# Substitutions in an antibody Fv modelled against acyl carrier protein

The starting design is an antibody Fv, with chains VH and VL, that finds no well-defined placement on its target, acyl carrier protein from Synechococcus sp. All structures and binding changes here come from computation, not from laboratory measurement.

Target: MSQEILEKVRSIVAEQLSVDAAEVKPESNFQNDLGADSLDTVELVMALEEAFDIEIPDEAAEGIATVGDAVSYIQEKKG

Starting design: VH: EVQLVESGGGLVKPGGSLKLSCTASGFTFSDYSMSWVRQTPEKRLEWVAFIKFDDSVKYYPDTVKGRFTISRDNAENTLYLQMSSLKSEDTAIYYCARNLLRLPRYWGLGTTLTVSS VL: DIQMTQSPSSLSASLGGRVTITCKASQDIGRRVAWYQHKPGKGPRLLIHYASRLQPGIPSRFSGSGSGRDYSFSISNLEPEDVATYYCLQYNSGLSFGAGTKLELK

Co-folded model of the target and the binder:
């Protein structure tokens, strides 16, 4: 797992969901742990696409439940 | 690269039916939710229908519910809008859109439906 | 149902100038506002989402702001290609578009 990708994802998630970056861990669930709703997911996905210059289809976005899921997806698409 | 091309518009009498098509290319169609949005002659934009990427959920506003059916053929990369009991207020340019969830992000060029006596 | 009241319905402005378009929602929409540009013969183009975030490739002379019920969209340093109709969209609950603002150059 890339620590560079993780740190960038943590920063984006903390900003998008208005949470402390220290609360954003690979196991953190966007909905249950970080308070995201479905519209927050739209904004988060768009922010991640912009930051990493990748495309995240709706099917993949539904499978991204944790911070670690997002990192894994980004790592696969960049790698 | 994302391309959405609508077709099937035309002139229809009130009470008639018409089926619109939208052919998608440049992306994996089955991974994305899709919408139809129309522009009226008064230049208003109105959302018309939504379908989830896996066909499991469809939504319609009350103005078209019961008259319009959205569907998709993921094998043919094609989105459809079946319209029936057409009214003059259904006259519009109909756009196909690729969504991110519910937010229309990439739009086609549109196809024109005219409902007139 | 959330109503979006967009003002003005039309604008005329000079090259290099600045215009501002507003949308007022009938209830708090939590900044879930998008702005679209629409030119005849083309599909609408997403410019801004979440009230103020530019889509990739959109020039920074386009901007958005607002919170609660009150949102604004501005274009600075107007160019000829900015002639279009502009729409706001709320996506907090359902989808509701503003009535549109037609922008022309003097």
């Amino acid at each position: 797992m890339s620590q560079e990708i993780l740190e960038k994802v943590r920063s984006i998630v903390a900003e998008q969901l208005s949470v402390d970056a220290a609360e954003v861990k690979p196991e953190s669930n966007f909905q249950n742990d970080l308070g995201a709703d479905s519209l927050d997911t739209v904004e988060l996905v768009m922010a991640l696409e912009e930051a990493f210059d990748i495309e995240i289809p709706d099917e993949a976005a539904e499978g991204i439940a944790t911070v670690g899921d997002a990192v894994s997806y980004i790592q696969e698409k960049k790698g | 690269e994302v391309q959405l091309v609508e077709s099937g518009g035309g002139l229809v009498k009130p009470g008639g039916s018409l089926k619109l098509s939208c052919t998608a290319s440049g992306f994996t169609f089955s991974d994305y939710s899709m919408s139809w949005v129309r522009q009226t002659p008064e230049k208003r934009l109105e959302w018309v229908a939504f379908i989830k990427f896996d066909d499991s959920v469809k939504y319609y506003p009350d103005t078209v519910k019961g008259r319009f059916t959205i569907s998709r053929d993921n094998a043919e990369n094609t989105l459809y809008l079946q319209m029936s009991s057409l009214k003059s207020e259904d006259t519009a340019i109909y756009y196909c859109a690729r969504n991110l969830l519910r937010l229309p992000r990439y739009w086609g060029l549109g196809t024109t439906l005219t409902v007139s006596s | 149902d959330i109503q979006m009241t967009q003002s003005p319905s039309s604008l005329s402005a000079s090259l290099g100038g600045r215009v501002t378009i507003t949308c007022k929602a009938s209830q708090d929409i939590g900044r879930r506002v998008a702005w679209y540009q629409h030119k005849p013969g083309k599909g609408p183009r997403l410019l801004i989402h979440y009230a103020s975030r530019l889509q990739p490739g959109i020039p920074s002379r386009f901007s958005g702001s607002g919170s609660g019920r009150d949102y604004s969209f501005s274009i600075s340093n107007l160019e000829p290609e900015d002639v279009a109709t502009y729409y706001c969209l709320q996506y907090n609950s359902g989808l509701s578009f503003g009535a549109g603002t037609k922008l022309e150059l003097k």

Numbering runs sequentially along each chain. Binder residues are labelled VH or VL, and all others belong to the target. Each mutant is compared with the parent, the best design so far.

## VH F53I and VH L100G

Does the mutant with VH F53I and VH L100G lose or gain affinity relative to the parent?

Prediction: It loses affinity.

The substitutions remove an aromatic ring from CDR-H2 and a hydrophobic side chain from CDR-H3. Neither parent nor mutant sits reliably on the target, so contacts cannot explain the loss. The parent stays.

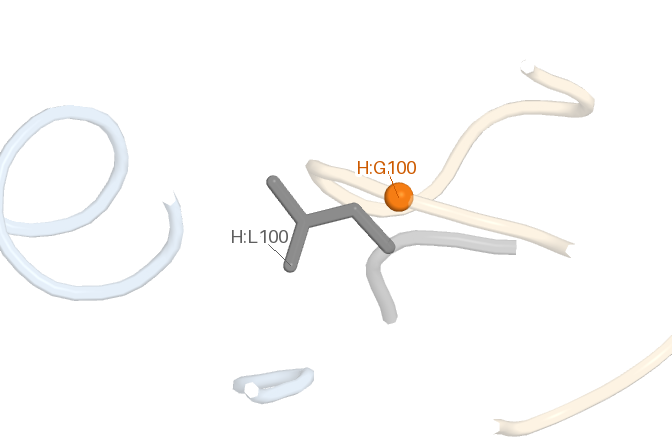
VH L100G, with the parent overlaid on the mutant's pose, the old side chain gray and the new residue orange; target residues, blue in these close-ups, are too distant to appear. Only one of the repeated predictions is pictured each time, with dashes for its possible hydrogen bonds; the discussion ignores those that don't recur across predictions.

## VH D31S and VL R32Y

Does pairing VH D31S with VL R32Y improve binding, or is it a liability?

Prediction: It improves binding.

A defined pose emerges. VH Ser31, in CDR-H1, rests on Pro57, makes backbone-to-backbone hydrogen bonds with Asp58 and Glu59, and forms a further hydrogen bond to Glu59. An aspartate would probably be repelled here. VL Tyr32, in CDR-L1, lies against Leu39 and Glu43 and hydrogen-bonds to Asp40, including its backbone. Either substitution could drive the gain, and both enter the new parent.

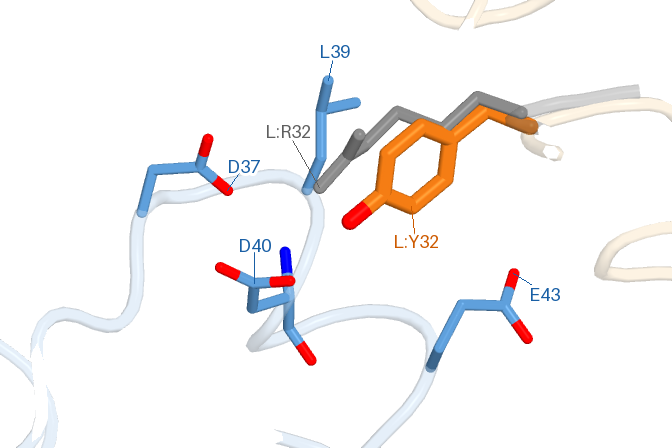
VL R32Y beside target Asp37, Leu39, Asp40 and Glu43.

## VH L100G and VL Q55V

Would you expect VH L100G with VL Q55V to destabilise the complex?

Prediction: Yes, the complex is likely destabilised.

In the parent, VH Leu100 covers Val45 and Met46, while VL Gln55 in CDR-L2 only grazes Met46. The mutant has no dependable pose. Glycine gives up hydrophobic contact and may loosen CDR-H3, making it the likelier cause, though it is never tested alone. Neither substitution is kept.

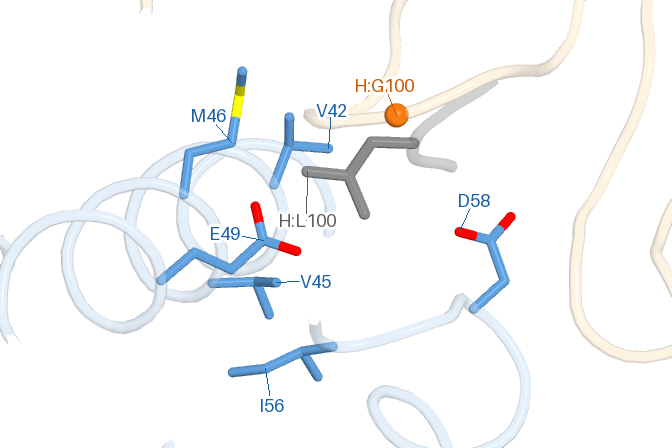
VH L100G overlaid on the parent's pose, near target Val42, Val45 and Met46.

## VH R98N and VH L103F

What's the binding verdict on VH R98N with VH L103F?

Prediction: Indifferent, with no real change.

Both lie in CDR-H3. VH Arg98 forms a salt bridge with Glu55, whereas asparagine makes no lasting contact. Phenylalanine at VH 103 keeps leucine's contact with Met46 and also reaches Val42. The bridge may be dispensable, or the extra packing may offset its loss. The parent is retained.

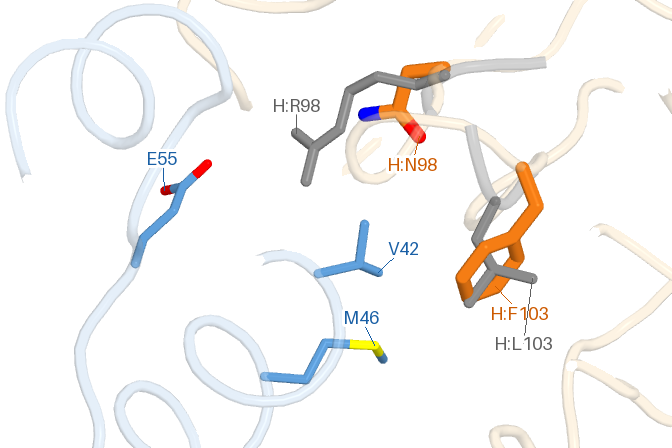
VH L103F and VH R98N with target Val42, Met46 and Glu55.

## VL Y50T

Could you tell me whether VL Y50T loses or gains affinity?

Prediction: Neither gain nor loss.

Threonine leans on Glu43 as tyrosine does, suggesting that this CDR-L2 position does not need a ring. Nearby hydrogen bonds shift, and VL His49 loses its bond to Glu43. The substitution is not carried forward.

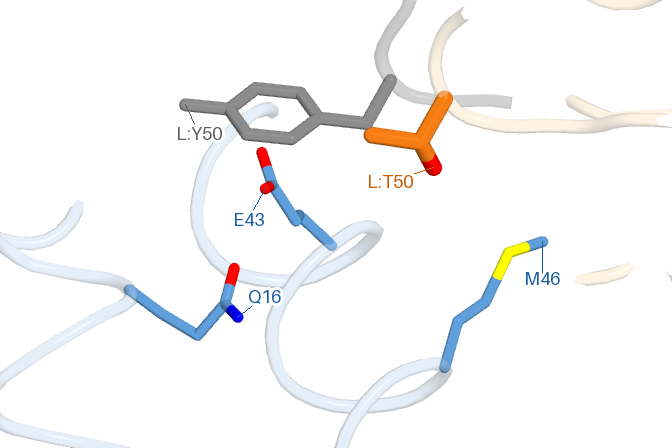
VL Y50T near target Gln16, Glu43 and Met46.

## VH Y32A and VL Y32R

Does combining VH Y32A and VL Y32R help binding, or is it a liability?

Prediction: It's a liability.

The parent's VH Tyr32, in CDR-H1, hydrogen-bonds to Glu55 and lies against it and Pro57. Alanine is too short to do the same. Returning VL 32 to arginine also removes the ring beside Leu39 and Glu43. The pose becomes uncertain, despite added positive charge facing an acidic surface, and either loss could be responsible. Both tyrosines stay.

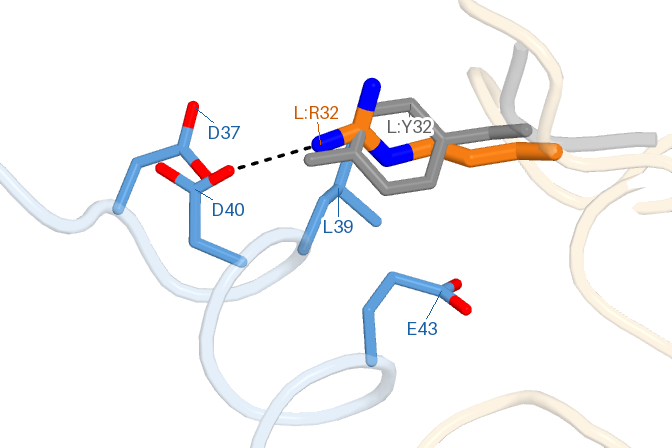
VL Y32R with target Asp37, Leu39, Asp40 and Glu43.

## VH N99K and VL H49Y

Would you expect VH N99K with VL H49Y to destabilise the complex?

Prediction: Yes, and probably severely.

VH Asn99 in CDR-H3 only brushes Asp58. VL His49, although a framework residue, hydrogen-bonds to Glu43 and contacts Met46. The mutant cannot be placed reliably. Tyrosine may crowd the interface, or lysine may disturb the loop, but the pair does not distinguish these explanations. Both are dropped.

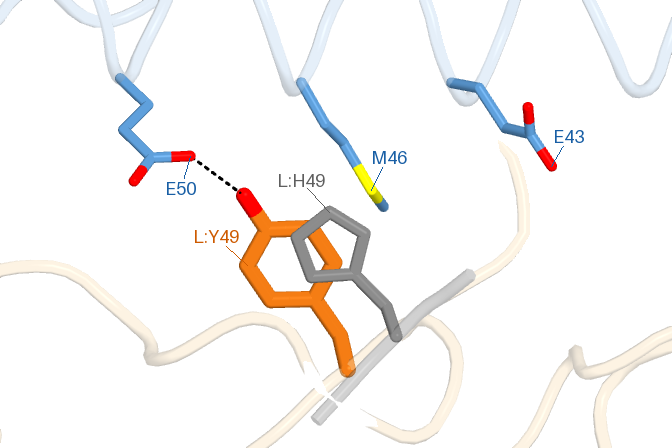
VL H49Y near target Glu43, Met46 and Glu50.

## VL Y91R

What's the binding verdict on VL Y91R?

Prediction: Indifferent, with binding about the same.

In CDR-L3, tyrosine touches and hydrogen-bonds to Glu43. Arginine instead forms a salt bridge with it and lies against Val42. The two seem to be comparable ways of engaging one carboxylate, so a new salt bridge need not be an advance. The parent keeps tyrosine.

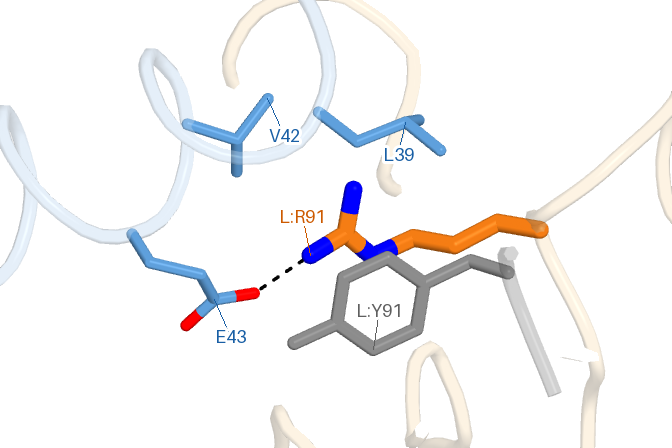
VL Y91R beside target Leu39, Val42 and Glu43.

## VH S33G and VH L101W

Does the mutant with VH S33G and VH L101W lose or gain affinity?

Prediction: It does neither.

Glycine at VH 33, in CDR-H1, gives up serine's side-chain hydrogen bond to Asp58 but keeps the backbone one. Tryptophan at VH 101, in CDR-H3, preserves leucine's Val42 contact and backbone bond to Asp58 while losing Thr41. The surviving backbone bonds may explain the tolerance. Neither substitution is adopted.

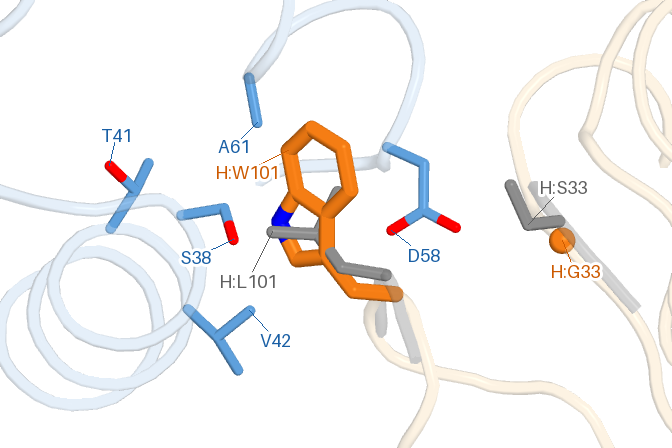
VH L101W and VH S33G near target Thr41, Val42 and Asp58.

## VH Y32F and VH S33R

Does VH Y32F with VH S33R improve binding, or is it a liability?

Prediction: It's a major liability.

Phenylalanine lacks the hydroxyl that VH Tyr32 offers Glu55, and arginine puts a long side chain where VH Ser33 bonds to Asp58. No clear pose remains. The missing hydroxyl, a poor fit for arginine, or both could outweigh any charge attraction. The parent is unchanged.

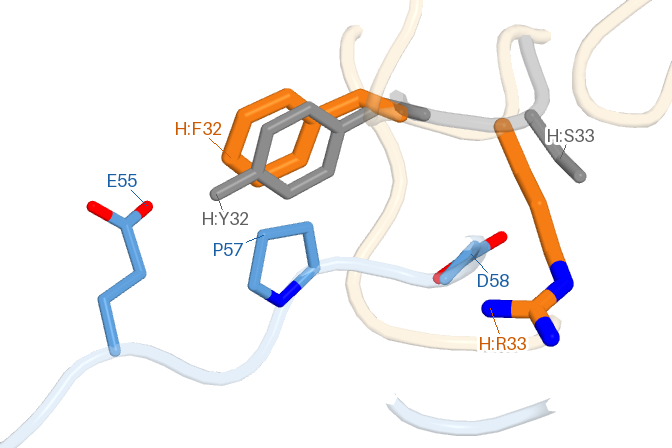
VH Y32F and VH S33R overlaid on the parent's pose, with target Glu55, Pro57 and Asp58.

## VH L101N

Would you expect VH L101N to destabilise the complex?

Prediction: No, the complex is likely stabilised.

Asparagine keeps the Val42 contact and the backbone bond to Asp58 but loses Thr41, just as tryptophan does. Neighbouring VH Leu100 gains contacts with Val42 and Asp58. A small polar residue may let the loop settle better, though the contacts only partly explain the gain. This mutant becomes the parent.

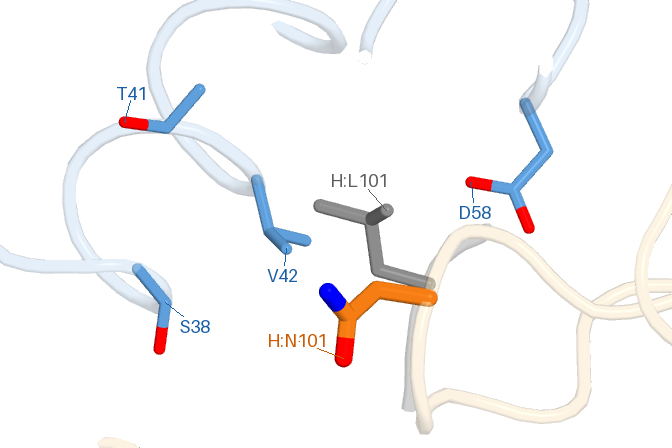
VH L101N with target Ser38, Thr41, Val42 and Asp58.

## VH F53Q and VH L103Q

What's the binding verdict on VH F53Q with VH L103Q?

Prediction: Unfavorable, with much weaker binding.

In the parent, VH Phe53 spreads across Asp58, Glu59 and Glu62, and VH Leu103 meets Met46. With glutamine at both, the Fv has no settled placement. Lost nonpolar packing is a plausible cause, since even acidic residues offer carbon stems to rest against, but neither position is isolated. Both substitutions are discarded.

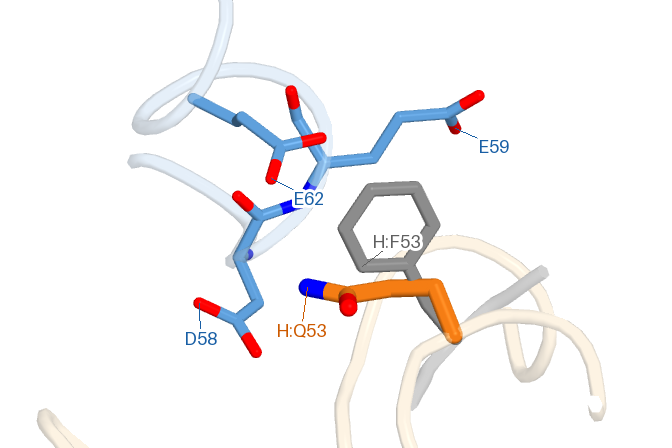
VH F53Q overlaid on the parent's pose, beside target Asp58, Glu59 and Glu62.

## VH R105P

Could you tell me whether VH R105P loses or gains affinity?

Prediction: It loses affinity.

VH Arg105, late in CDR-H3, forms a salt bridge with Glu49 and touches Met46. Proline holds neither contact, and VH Leu100 slips off Asp58. A new contact between VL Pro56 and Glu50 apparently does not compensate. Proline's rigid backbone may add to the cost. Arginine stays.

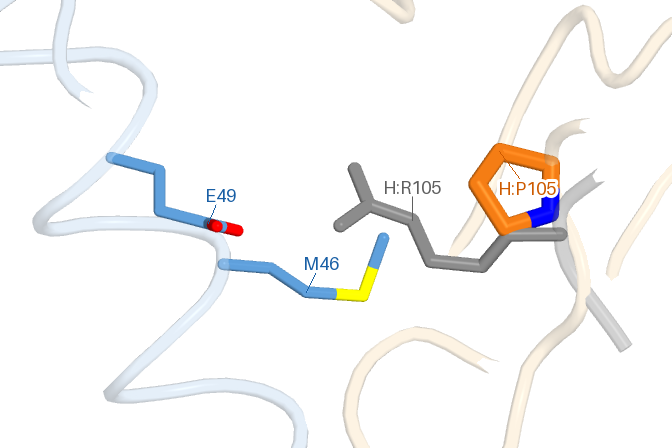
VH R105P near target Met46 and Glu49.

## VH S33H and VL Q55R

Does pairing VH S33H with VL Q55R improve binding, or is it a liability?

Prediction: It improves binding.

VH His33 keeps the backbone bond to Asp58 and trades serine's side-chain bond for packing against it. VL Arg55 forms a salt bridge with Glu50, where glutamine has no persistent contact. VL His49 and VL Pro56 also engage Glu50, and VH Arg102 bonds to Ser38, although VH Leu100 and VH Arg105 shed some packing. The network around Glu50 may account for the gain, but the substitutions are only tested together. Both pass into the new parent.

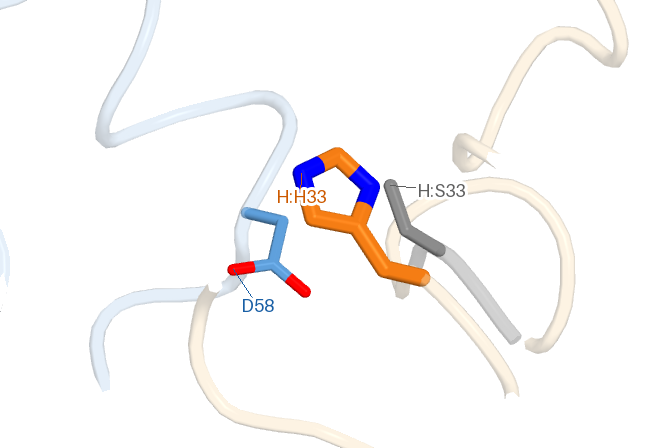
VH S33H beside target Asp58.

## VH H33S and VH K52H

Would you expect VH H33S with VH K52H to destabilise the complex?

Prediction: Yes, the complex is likely to be greatly destabilised.

Serine at VH 33 recovers its side-chain bond to Asp58 in place of histidine's packing. In CDR-H2, the salt bridge from VH Lys52 to Glu62 becomes a hydrogen bond from mostly uncharged histidine, and VH Arg102 loses Ser38. Because earlier parents carry serine, suspicion falls on the lost charge, especially with acidic VH Asp54 close to Glu62. That remains an inference, and the parent stands.

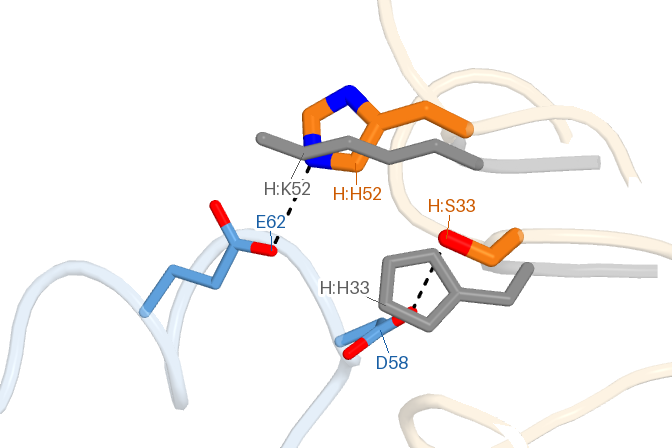
VH H33S and VH K52H with target Asp58 and Glu62.

## The final design

The best design carries VH D31S, S33H and L101N with VL R32Y and Q55R. Its predicted binding is far better than the starting design's, and its interface is modelled with moderate confidence.

Final design: VH: EVQLVESGGGLVKPGGSLKLSCTASGFTFSSYHMSWVRQTPEKRLEWVAFIKFDDSVKYYPDTVKGRFTISRDNAENTLYLQMSSLKSEDTAIYYCARNLNRLPRYWGLGTTLTVSS VL: DIQMTQSPSSLSASLGGRVTITCKASQDIGRYVAWYQHKPGKGPRLLIHYASRLRPGIPSRFSGSGSGRDYSFSISNLEPEDVATYYCLQYNSGLSFGAGTKLELK

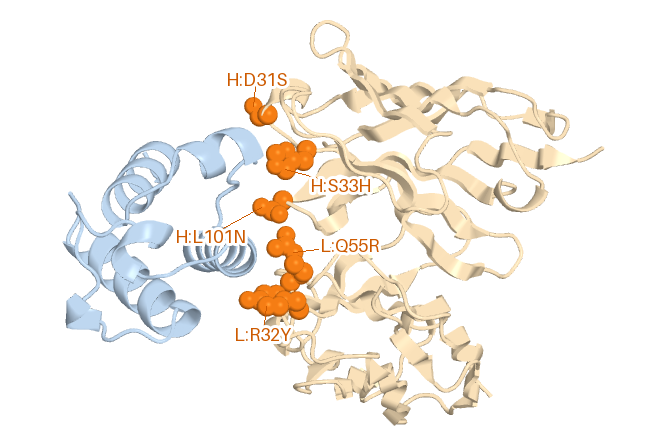
The final complex, with the target pale blue, the binder pale orange and side chains that differ from the start as orange spheres.

## What this target wants from a binder

The predictions favor nonpolar cover for the helical patch of Val42, Val45 and Met46. VH Leu100 and VH Leu103 supply it, and phenylalanine appears tolerated at VH 103. At neighbouring VH 101, asparagine is preferred to leucine.

Around that patch, they favor positive side chains that reach particular glutamates: VH Arg105 to Glu49, VL Arg55 to Glu50 and VH Lys52 to Glu62. Only the first is tested alone. Charge is not enough in itself, since arginine adds nothing at VL 91 and its removal from VH 98 is tolerated alongside VH L103F.

From Glu55 to Glu62, the modelled interface rests on small, neutral VH Ser31, the rings of VH Tyr32, His33 and Phe53, and backbone hydrogen bonds to Asp58. Around Leu39 and Glu43, it uses rings that can pack and hydrogen-bond, including VL Tyr32, His49 and Tyr91.

The predictions argue against proline at VH 105. Less certainly, because these substitutions come in pairs, they disfavor aspartate at VH 31, glycine at VH 100, glutamine at VH 53 and 103, histidine at VH 52, loss of either Tyr32, arginine at VH 33, lysine at VH 99 and tyrosine at VL 49.